# Single changes to a nanobody at a helical site on an antibiotic biosynthesis monooxygenase

A tryptophan stands out among the residues of this largely helical site, which belongs to an antibiotic biosynthesis monooxygenase from Hyphomicrobiales. The binder is a nanobody (VHH) of 122 residues. All structures here are predicted, and every verdict on binding comes from scoring their interfaces, not from measurement.

Target sequence, possibly one domain of the protein: MSEKEHEQTGPIFAAIRRGKVKPGTAEEFAARVKAGALPAMKKMDGFKAYFLVAGAEDTIIAVSLFTNKAVAETSTQTLMPWIKENLGPLLASPTEAIDGEVIVSDTA

Starting nanobody: QVQLVESGGGLVQAGGSLRLSCAASGSGFTIIIMGWYRQAPGKQRELVAVIDLGGGTKYADSVEGRSTISSDNAKNTVYLQLSSLKPEDTAVYYCNAEALPLRGRVGLVDYWGQGTQVTVSS

Predicted starting complex, target first:
């Protein structure tokens, strides 16, 4: 766990995965993320936030925010075996990876 | 199952140094964070240091400045270098891994080594 010192402004890197789930599996996909991947990401120094978005036509978008690209890449590679075993069976197709620096952020 | 094998404990004089090692082995899991805890007689187990795969570290206040945790990810091994040892550092030191099992749909699981005794004499 990181120390309690809060950094309000700093670079944020987004690792985004977009794909489609098999029909009727979005709730199970979310449940598995909550039970497995999310607790693991929260243990990594440099993890900042996570959003799982359900869209039309079985679309699923996972947005993971980290302090930098290196942490994001380490997190992805660390979790890849688990993702393949636990989330892969619920996906209708391979996901698209869309990664980049966050250039505007604000939360209300 | 994660298996943790510790080494490096022993008897040392105050002011001395020790290097503890912990190797993780097994299959069916992804290790997220590893570290060291210690338990002195009559005391509760307490954190000493942890390290994640990205190299992020955290130390207990009682050992900060006198300890360094490091990892060799190719060998799934973590090391704890303790220096300027004091009699109050005497404890059983336990390796810990927080790992995500690939199956069974459970969250993070803590795995523990058998412990290695560190004794600091005056």
């Amino acid at each position: 766990m990181s120390e309690k010192e809060h950094e309000q402004t700093g670079p944020i890197f987004a690792a985004i995965r977009r794909g489609k789930v098999k029909p009727g599996t979005a709730e199970e996909f979310a449940a598995r993320v909550k039970a497995g991947a999310l607790p693991a990401m929260k243990k990594m120094d440099g993890f900042k936030a996570y959003f799982l978005v359900a869209g039309a036509e079985d679309t699923i978008i996972a947005v993971s925010l980290f302090t930098n690209k290196a942490v994001a890449e380490t997190s992805t590679q660390t979790l890849m075996p688990w993702i393949k075993e636990n989330l892969g069976p619920l996906l209708a197709s391979p996901t698209e990876a869309i990664d980049g620096e966050v250039i505007v952020s604000d939360t209300a | 199952q994660v298996q943790l094998v510790e080494s490096g404990g022993g008897l040392v004089q105050a002011g001395g140094s020790l290097r503890l090692s912990c190797a993780a082995s097994g299959s069916g899991f992804t290790i997220i964070i590893m570290g060291w805890y210690r338990q002195a007689p009559g005391k509760q187990r307490e954190l000493v240091a942890v390290i994640d795969l990205g190299g992020g570290t955290k130390y207990a206040d009682s050992v900060e400045g006198r300890s360094t945790i490091s990892s060799d990810n190719a060998k799934n091994t973590v090391y704890l270098q303790l220096s300027s040892l004091k009699p109050e550092d005497t404890a059983v030191y336990y390796c810990n891994a927080e790992a995500l099992p690939l199956r069974g749909r459970v969250g993070l699981v803590d795995y523990w080594g058998q412990g290695t005794q560190v004794t600091v004499s005056s």

Numbering is sequential along each chain and follows no antibody scheme. The tryptophan, target Trp82, lies in a helical stretch running from Thr74 to Asn86. The site also takes in a second stretch from Ala35 to Lys43 and the loop residues Met44 and Asp45. Each variant carries one change to the binder and is compared with its parent, the best design up to that point.

## 1. p.Arg105Pro

Arg105, in CDR3, forms a salt bridge with target Glu28 and rests against the like-charged target Arg32. Proline is predicted to be tolerated, scoring about level with the parent, and is not adopted.

Pro105 makes no lasting contact, and binder Arg103 stops packing against target Glu85. However, binder Leu100 gains target Ala40, and binder Val106 gains target Ala35. Losing an attraction and a repulsion together may leave the balance unchanged.

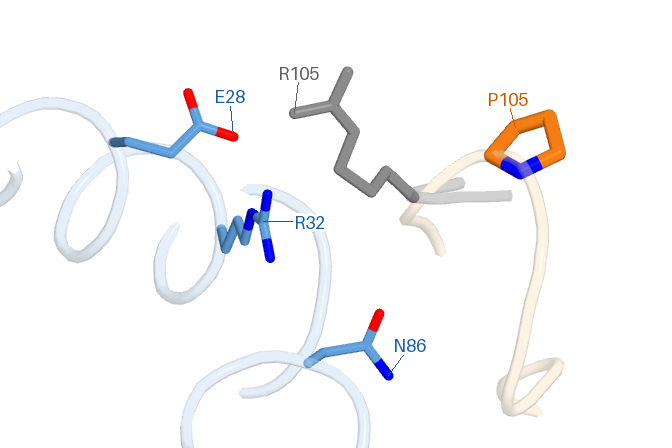
The p.Arg105Pro change with target Glu28, Arg32 and Asn86; close-ups show the old side chain in gray, the new one in orange and target residues in blue. These views use one predicted model apiece and draw its polar contacts as dashes; the discussion ignores those that don't recur across predictions.

## 2. p.Gly107Arg

Gly107, in CDR3, only grazes target Ala35. The arginine variant is predicted to bind more weakly and is set aside.

Arg107 likewise just brushes Ala35. Binder Val106 reaches target Trp82, but binder Ile32 loses target Met44 and binder Arg105 leaves target Arg32. The large side chain may disturb the loop without finding a partner of its own.

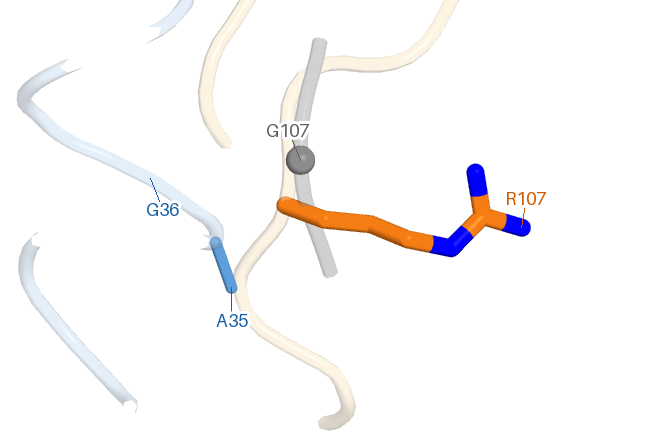
The p.Gly107Arg change with target Ala35 and Gly36.

## 3. p.Leu108Asp

Leu108, in CDR3, lies against target Pro39, Ala40 and Lys43. Aspartate is predicted to be severely damaging, and the leucine stays.

The variant cannot be placed reliably on the target. Although Lys43 offers an opposite charge, proline and alanine present nonpolar surfaces, which probably need the cover of a hydrophobic side chain.

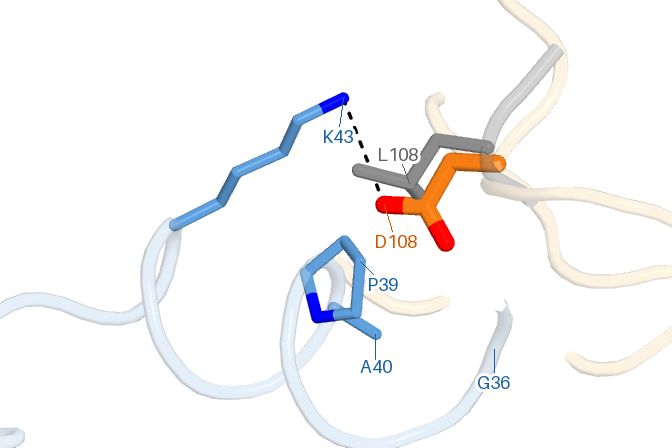
The p.Leu108Asp change with target Gly36, Pro39, Ala40 and Lys43.

## 4. p.Ile32Val

Ile32, in CDR1, contacts target Ala40 and Met44. With valine there is no clear difference in predicted binding, so the parent stands.

Val32 keeps Ala40 and touches target Lys43 in place of Met44, while binder Thr30 gains a hydrogen bond to the backbone of target Thr78. A slightly smaller branched side chain seems to serve equally well.

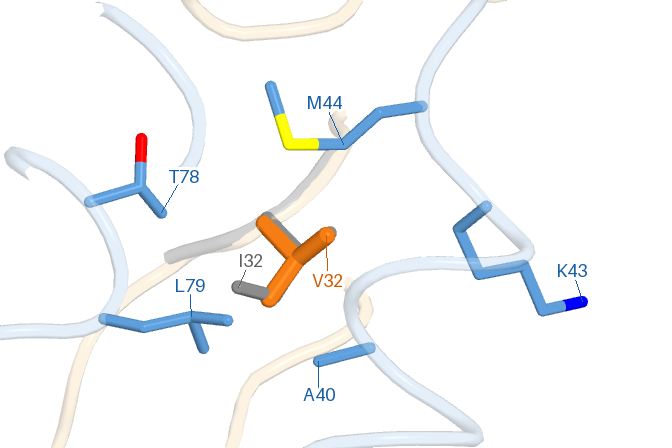
The p.Ile32Val change with target Ala40, Lys43, Met44, Thr78 and Leu79.

## 5. p.Leu100Phe

Leu100, in CDR3, sits against target Gly36 and Trp82, bridging the two helical stretches. The calculation strongly disfavors phenylalanine, which is discarded.

No dependable binding arrangement emerges. Glycine's lack of a side chain plausibly leaves a hollow beside the tryptophan that accommodates leucine but not a rigid ring.

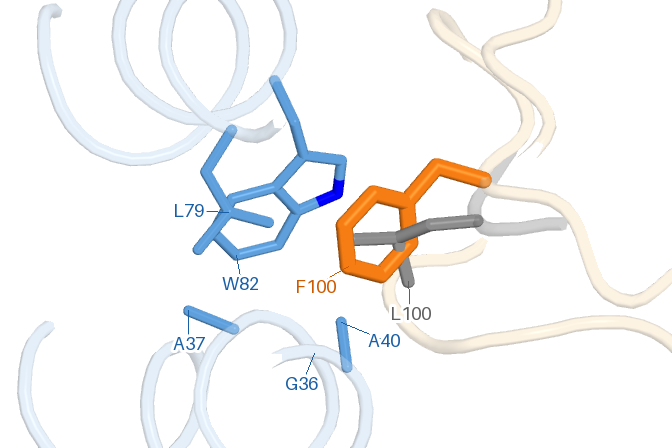
The p.Leu100Phe change with target Gly36, Ala37, Ala40, Leu79 and Trp82.

## 6. p.Ile32Tyr

Tyrosine replaces the CDR1 isoleucine that touches target Ala40 and Met44. The change is expected to reduce affinity and is not kept.

Tyr32 retains Ala40 and reaches target Leu79 instead of Met44. Binder Ile33 picks up target Lys43, while binder Arg105 loses its packing with target Arg32. Given the result with valine, this position probably suits a compact aliphatic group better than a long, polar-tipped ring.

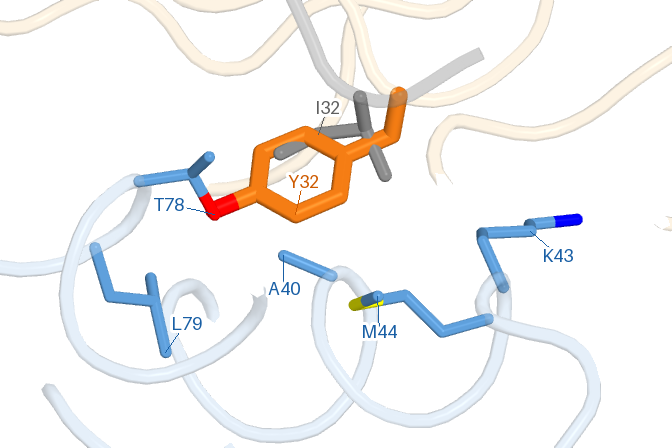
The p.Ile32Tyr change with target Ala40, Lys43, Met44, Thr78 and Leu79.

## 7. p.Thr30Ile

Thr30, in CDR1, rests on target Thr78. The isoleucine variant is predicted to bind more tightly and becomes the parent.

Ile30 keeps Thr78 and extends to target Pro81 and Trp82. Exchanging a hydroxyl for an ethyl group preserves threonine's branched shape while adding nonpolar reach, which probably suits these two rings.

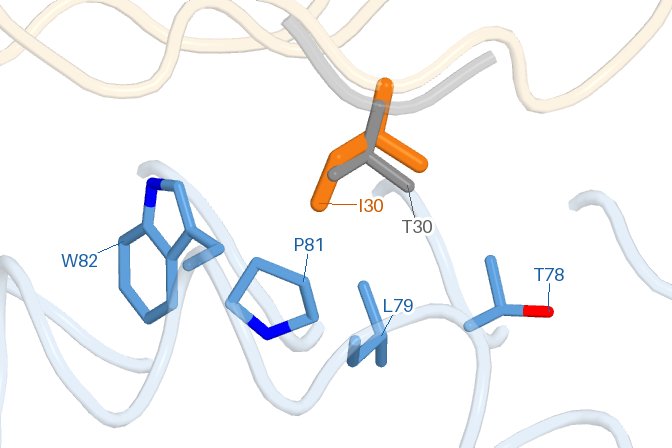
The p.Thr30Ile change with target Thr78, Leu79, Pro81 and Trp82.

## 8. p.Leu100Val

Valine takes the place of the leucine spanning target Gly36 and Trp82. This variant scores far below the parent and is dropped.

Its position on the target is uncertain. Valine is shorter and branches closer to the backbone, so it may fill the space poorly. Together with phenylalanine, it suggests that hydrophobicity alone is insufficient here.

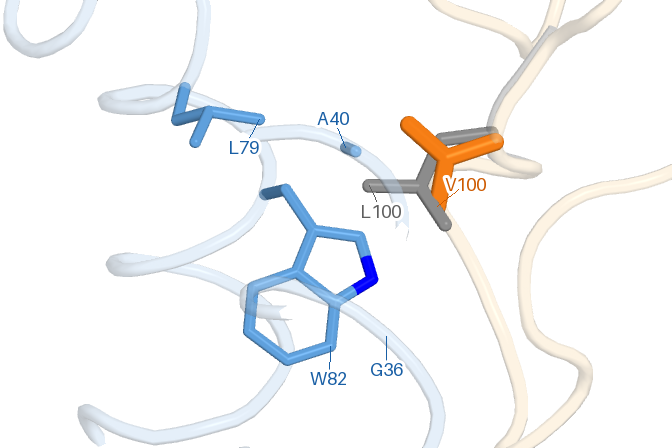
The p.Leu100Val change with target Gly36, Ala40, Leu79 and Trp82.

## 9. p.Leu108Gly

Glycine removes the side chain that covers target Pro39, Ala40 and Lys43. Affinity is expected to fall sharply, and Leu108 is retained.

The prediction yields no trustworthy placement. Since glycine introduces no charge, the loss of nonpolar cover is the simplest explanation shared with the aspartate variant.

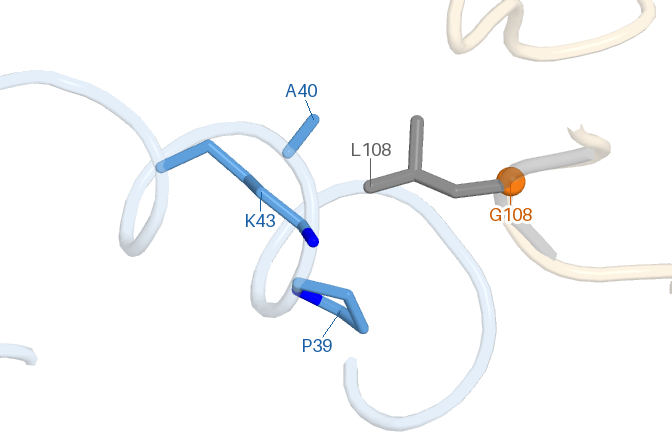
The p.Leu108Gly change with target Pro39, Ala40 and Lys43.

## 10. p.Arg105Asp

In the current parent, Arg105 lies against target Arg32, placing two positive charges close together. Aspartate is disfavored by the calculation and is not carried forward.

Asp105 forms no persistent contact, so reversing the charge produces no salt bridge. Proline also lacks contacts here yet is tolerated, so lost packing does not explain the result. A negative charge may be unwelcome near target Glu28.

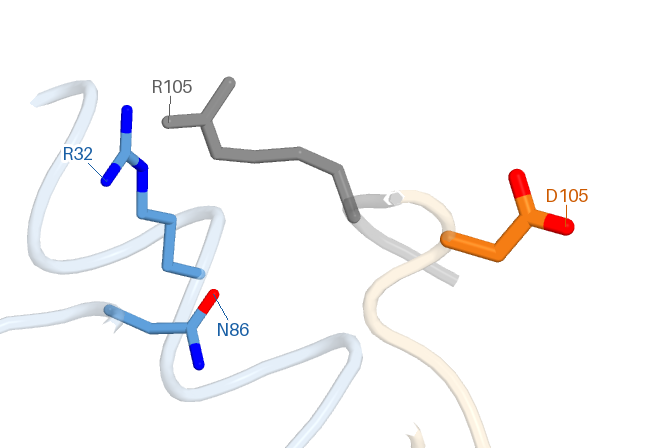
The p.Arg105Asp change with target Arg32 and Asn86.

## 11. p.Leu100Gly

This change strips away the side chain lying against target Gly36 and Trp82. The variant is predicted to bind much more weakly, leaving the parent in place.

The complex is not modelled with confidence. Glycine presumably leaves the hollow empty and loosens CDR3, consistent with a need for leucine's size and shape.

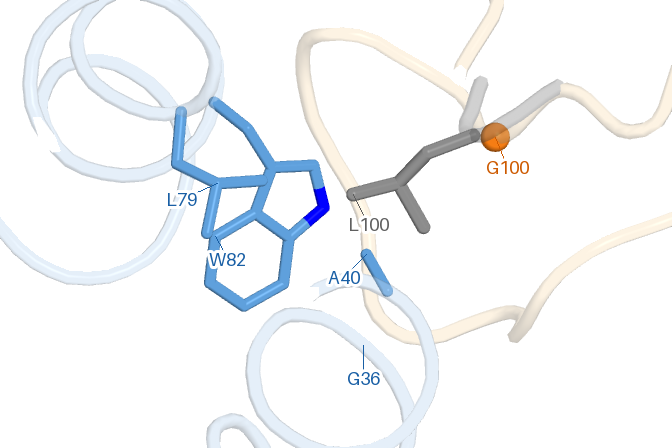
The p.Leu100Gly variant laid onto the parent's pose, with target Gly36, Ala40, Leu79 and Trp82.

## 12. p.Pro101Ile

Pro101, in CDR3, makes only glancing contact with target Trp82. Isoleucine is predicted to be highly damaging and is rejected.

No reliable docking results, which the loss of so light a contact hardly explains. Proline restricts the backbone and may hold the flanking Leu100 and Leu102 in position against Trp82.

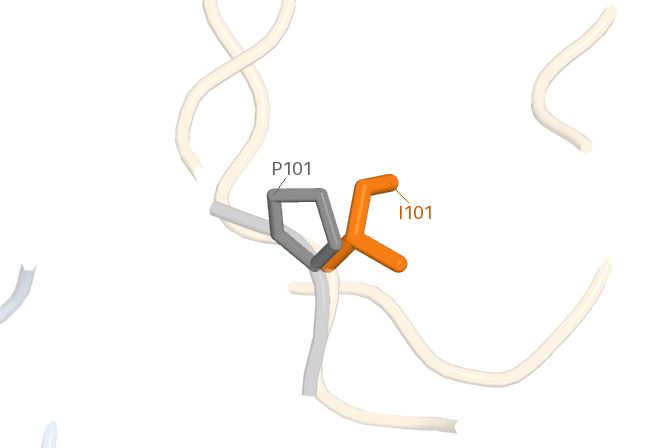
The p.Pro101Ile variant laid onto the parent's pose, with no target residue near enough to draw.

## 13. p.Leu53Phe

Leu53, in CDR2, touches target Thr78. Phenylalanine is expected to enhance affinity, and this variant, which also carries Ile30, becomes the parent.

Phe53 contacts target Met44, Thr74, Ser75 and Thr78, and binder Asp52 now also leans on Met44. The broad ring probably covers surface that leucine cannot reach. This apparently outweighs the losses: binder Ile30 leaves target Pro81 and Trp82, and binder Glu98 no longer packs against target Lys43, although their salt bridge remains.

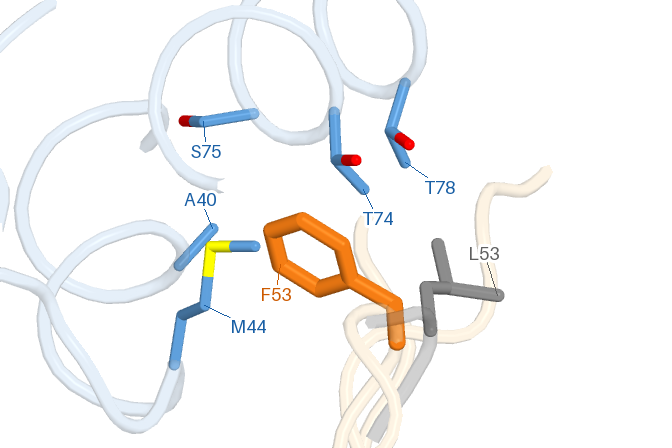
The p.Leu53Phe change with target Ala40, Met44, Thr74, Ser75 and Thr78.

## 14. p.Gly104Glu

Gly104, in CDR3, has no regular contact with the target. The glutamate variant scores below the parent and is not taken further.

Glu104 finds no partner either. Binder Ile30 regains target Pro81 and Trp82, while binder Arg105 comes close to the like-charged target Arg32. These contacts give no clear explanation, but the loop may need glycine's backbone freedom.

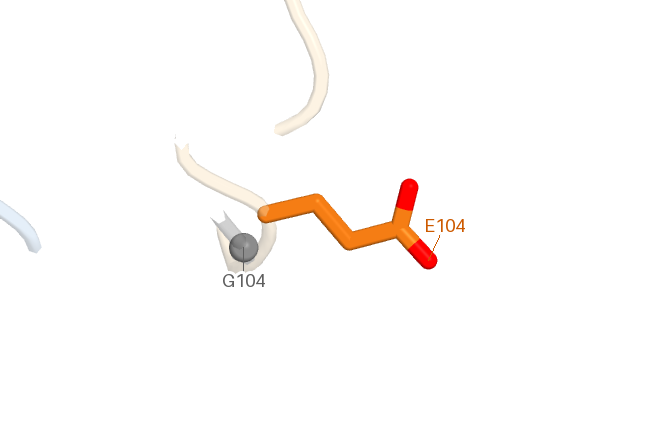
The p.Gly104Glu change, with no target residue close enough to appear.

## 15. p.Leu108Gly

Glycine is now tested in the Phe53 parent, where Leu108 still meets target Pro39, Ala40 and Lys43. Predicted binding is far weaker, and the parent is unchanged.

Gly108 has no stable contact, the nanobody settles differently, and binder Phe53 loses target Thr74. The added ring in CDR2 does not appear to compensate for the missing leucine.

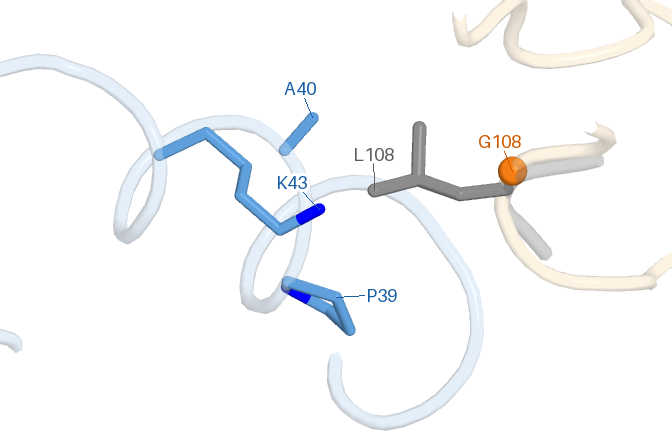
The p.Leu108Gly change in the Phe53 parent, with target Pro39, Ala40 and Lys43.

## 16. p.Ile30Phe

In this parent, Ile30 rests on target Thr78. Phenylalanine is strongly disfavored by the calculation, so isoleucine remains.

The model gives no convincing placement. The step from threonine to isoleucine adds modest bulk, whereas a ring may be too large beside Thr78, which binder Phe53 also contacts.

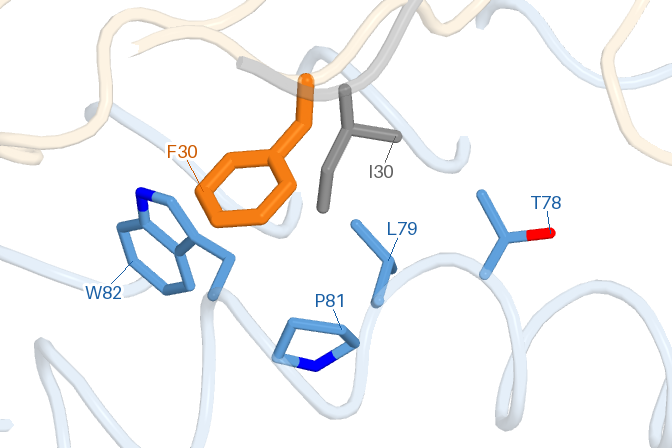
The p.Ile30Phe change with target Thr78, Leu79, Pro81 and Trp82.

## 17. p.Arg103Tyr

Arg103, in CDR3, lies along target Glu85 and forms a salt bridge with it. Tyrosine is expected to reduce affinity greatly and is not adopted.

The nanobody moves to a different position, in which Tyr103 merely skims target Ala97. A neutral ring cannot replace the charge pair, which probably helps locate this part of the loop.

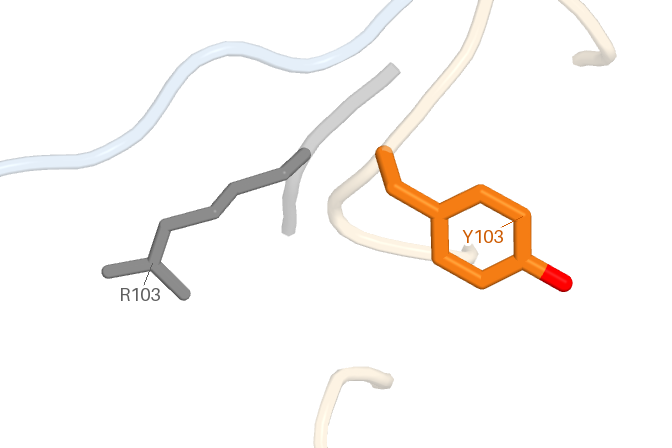
The p.Arg103Tyr change with the parent laid onto the new pose and no target residue within drawing range.

## 18. p.Leu100Val

Valine is tested in the Phe53 parent, whose Leu100 contacts target Gly36 and Trp82. The variant scores well below the parent, by a large margin, and is discarded.

Val100 does touch both residues, and binder Ile30 regains target Pro81 and Trp82. However, binder Ile32 loses its contact in this parent with target Lys43, and binder Phe53 loses target Met44 and Thr74. The shorter side chain may reach its partners only at the expense of the fit elsewhere.

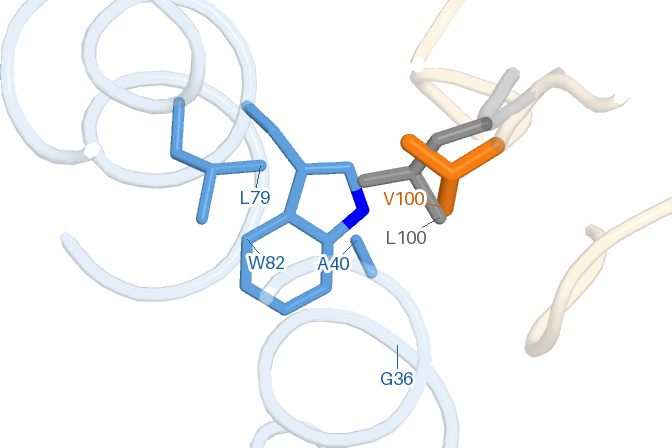
The p.Leu100Val change in the Phe53 parent, with target Gly36, Ala40, Leu79 and Trp82.

## 19. p.Pro101Arg

Pro101 now makes a backbone hydrogen bond to target Trp82. With arginine, the nanobody is predicted to bind far more weakly, and the proline is kept.

Arg101 holds no consistent contact, and the binder is repositioned. Similar outcomes for a hydrophobic and a charged replacement suggest that proline's main role is to shape the loop.

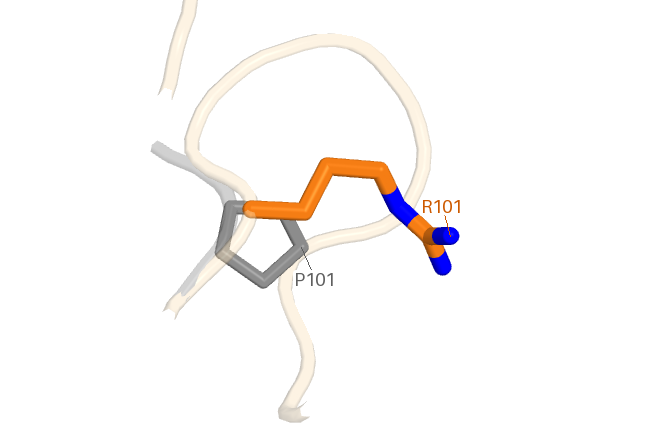
The p.Pro101Arg change with the parent laid onto the new pose and no target residue near enough to show.

## The final design

The best design is p.Thr30Ile/p.Leu53Phe. It scores far above the starting nanobody, and its interface is predicted with confidence.

Final sequence: QVQLVESGGGLVQAGGSLRLSCAASGSGFIIIIMGWYRQAPGKQRELVAVIDFGGGTKYADSVEGRSTISSDNAKNTVYLQLSSLKPEDTAVYYCNAEALPLRGRVGLVDYWGQGTQVTVSS

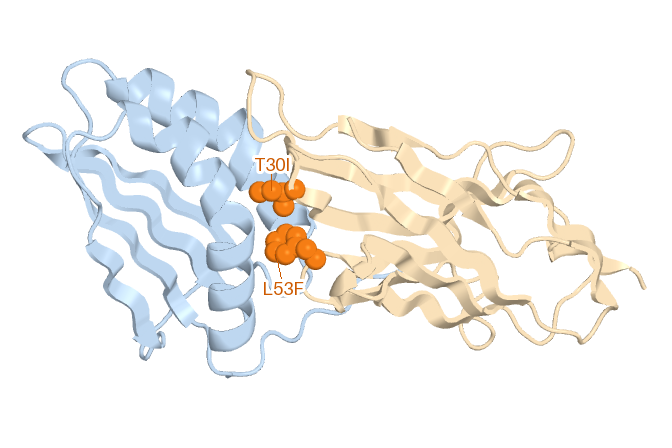
The whole final complex, with the target in pale blue, the binder in pale orange and the side chains of p.Thr30Ile/p.Leu53Phe as orange spheres.

## What the target wants

The predictions favor a closely fitted, mostly hydrophobic CDR3. They call for leucine at binder position 100, against target Gly36 and Trp82, and at 108, over target Pro39, Ala40 and Lys43. Proline is favored at 101, and arginine at 103 opposite target Glu85.

In the other loops, they favor isoleucine at binder position 30 and phenylalanine at 53, both meeting target Thr78, with the ring extending to Met44, Thr74 and Ser75. Position 32 accepts isoleucine or valine against target Ala40.

Other modelled contacts are untested by substitution. Binder Leu102 rests on target Pro81 and Trp82 and hydrogen-bonds through its backbone to Asn86. Binder Glu98 pairs with target Lys43, which binder Ile33 also touches, and binder Asp52 hydrogen-bonds to the backbone of target Asp45.

The calculations disfavor aromatic rings at binder positions 30, 32, 100 and 103, smaller residues at 100 or 108, and replacement of Pro101. They also weigh against acidic residues at 104, 105 and 108, and arginine at 107. Added bulk is favored where it covers more of the target, as at 53, while the core of CDR3 is best left with its existing shape.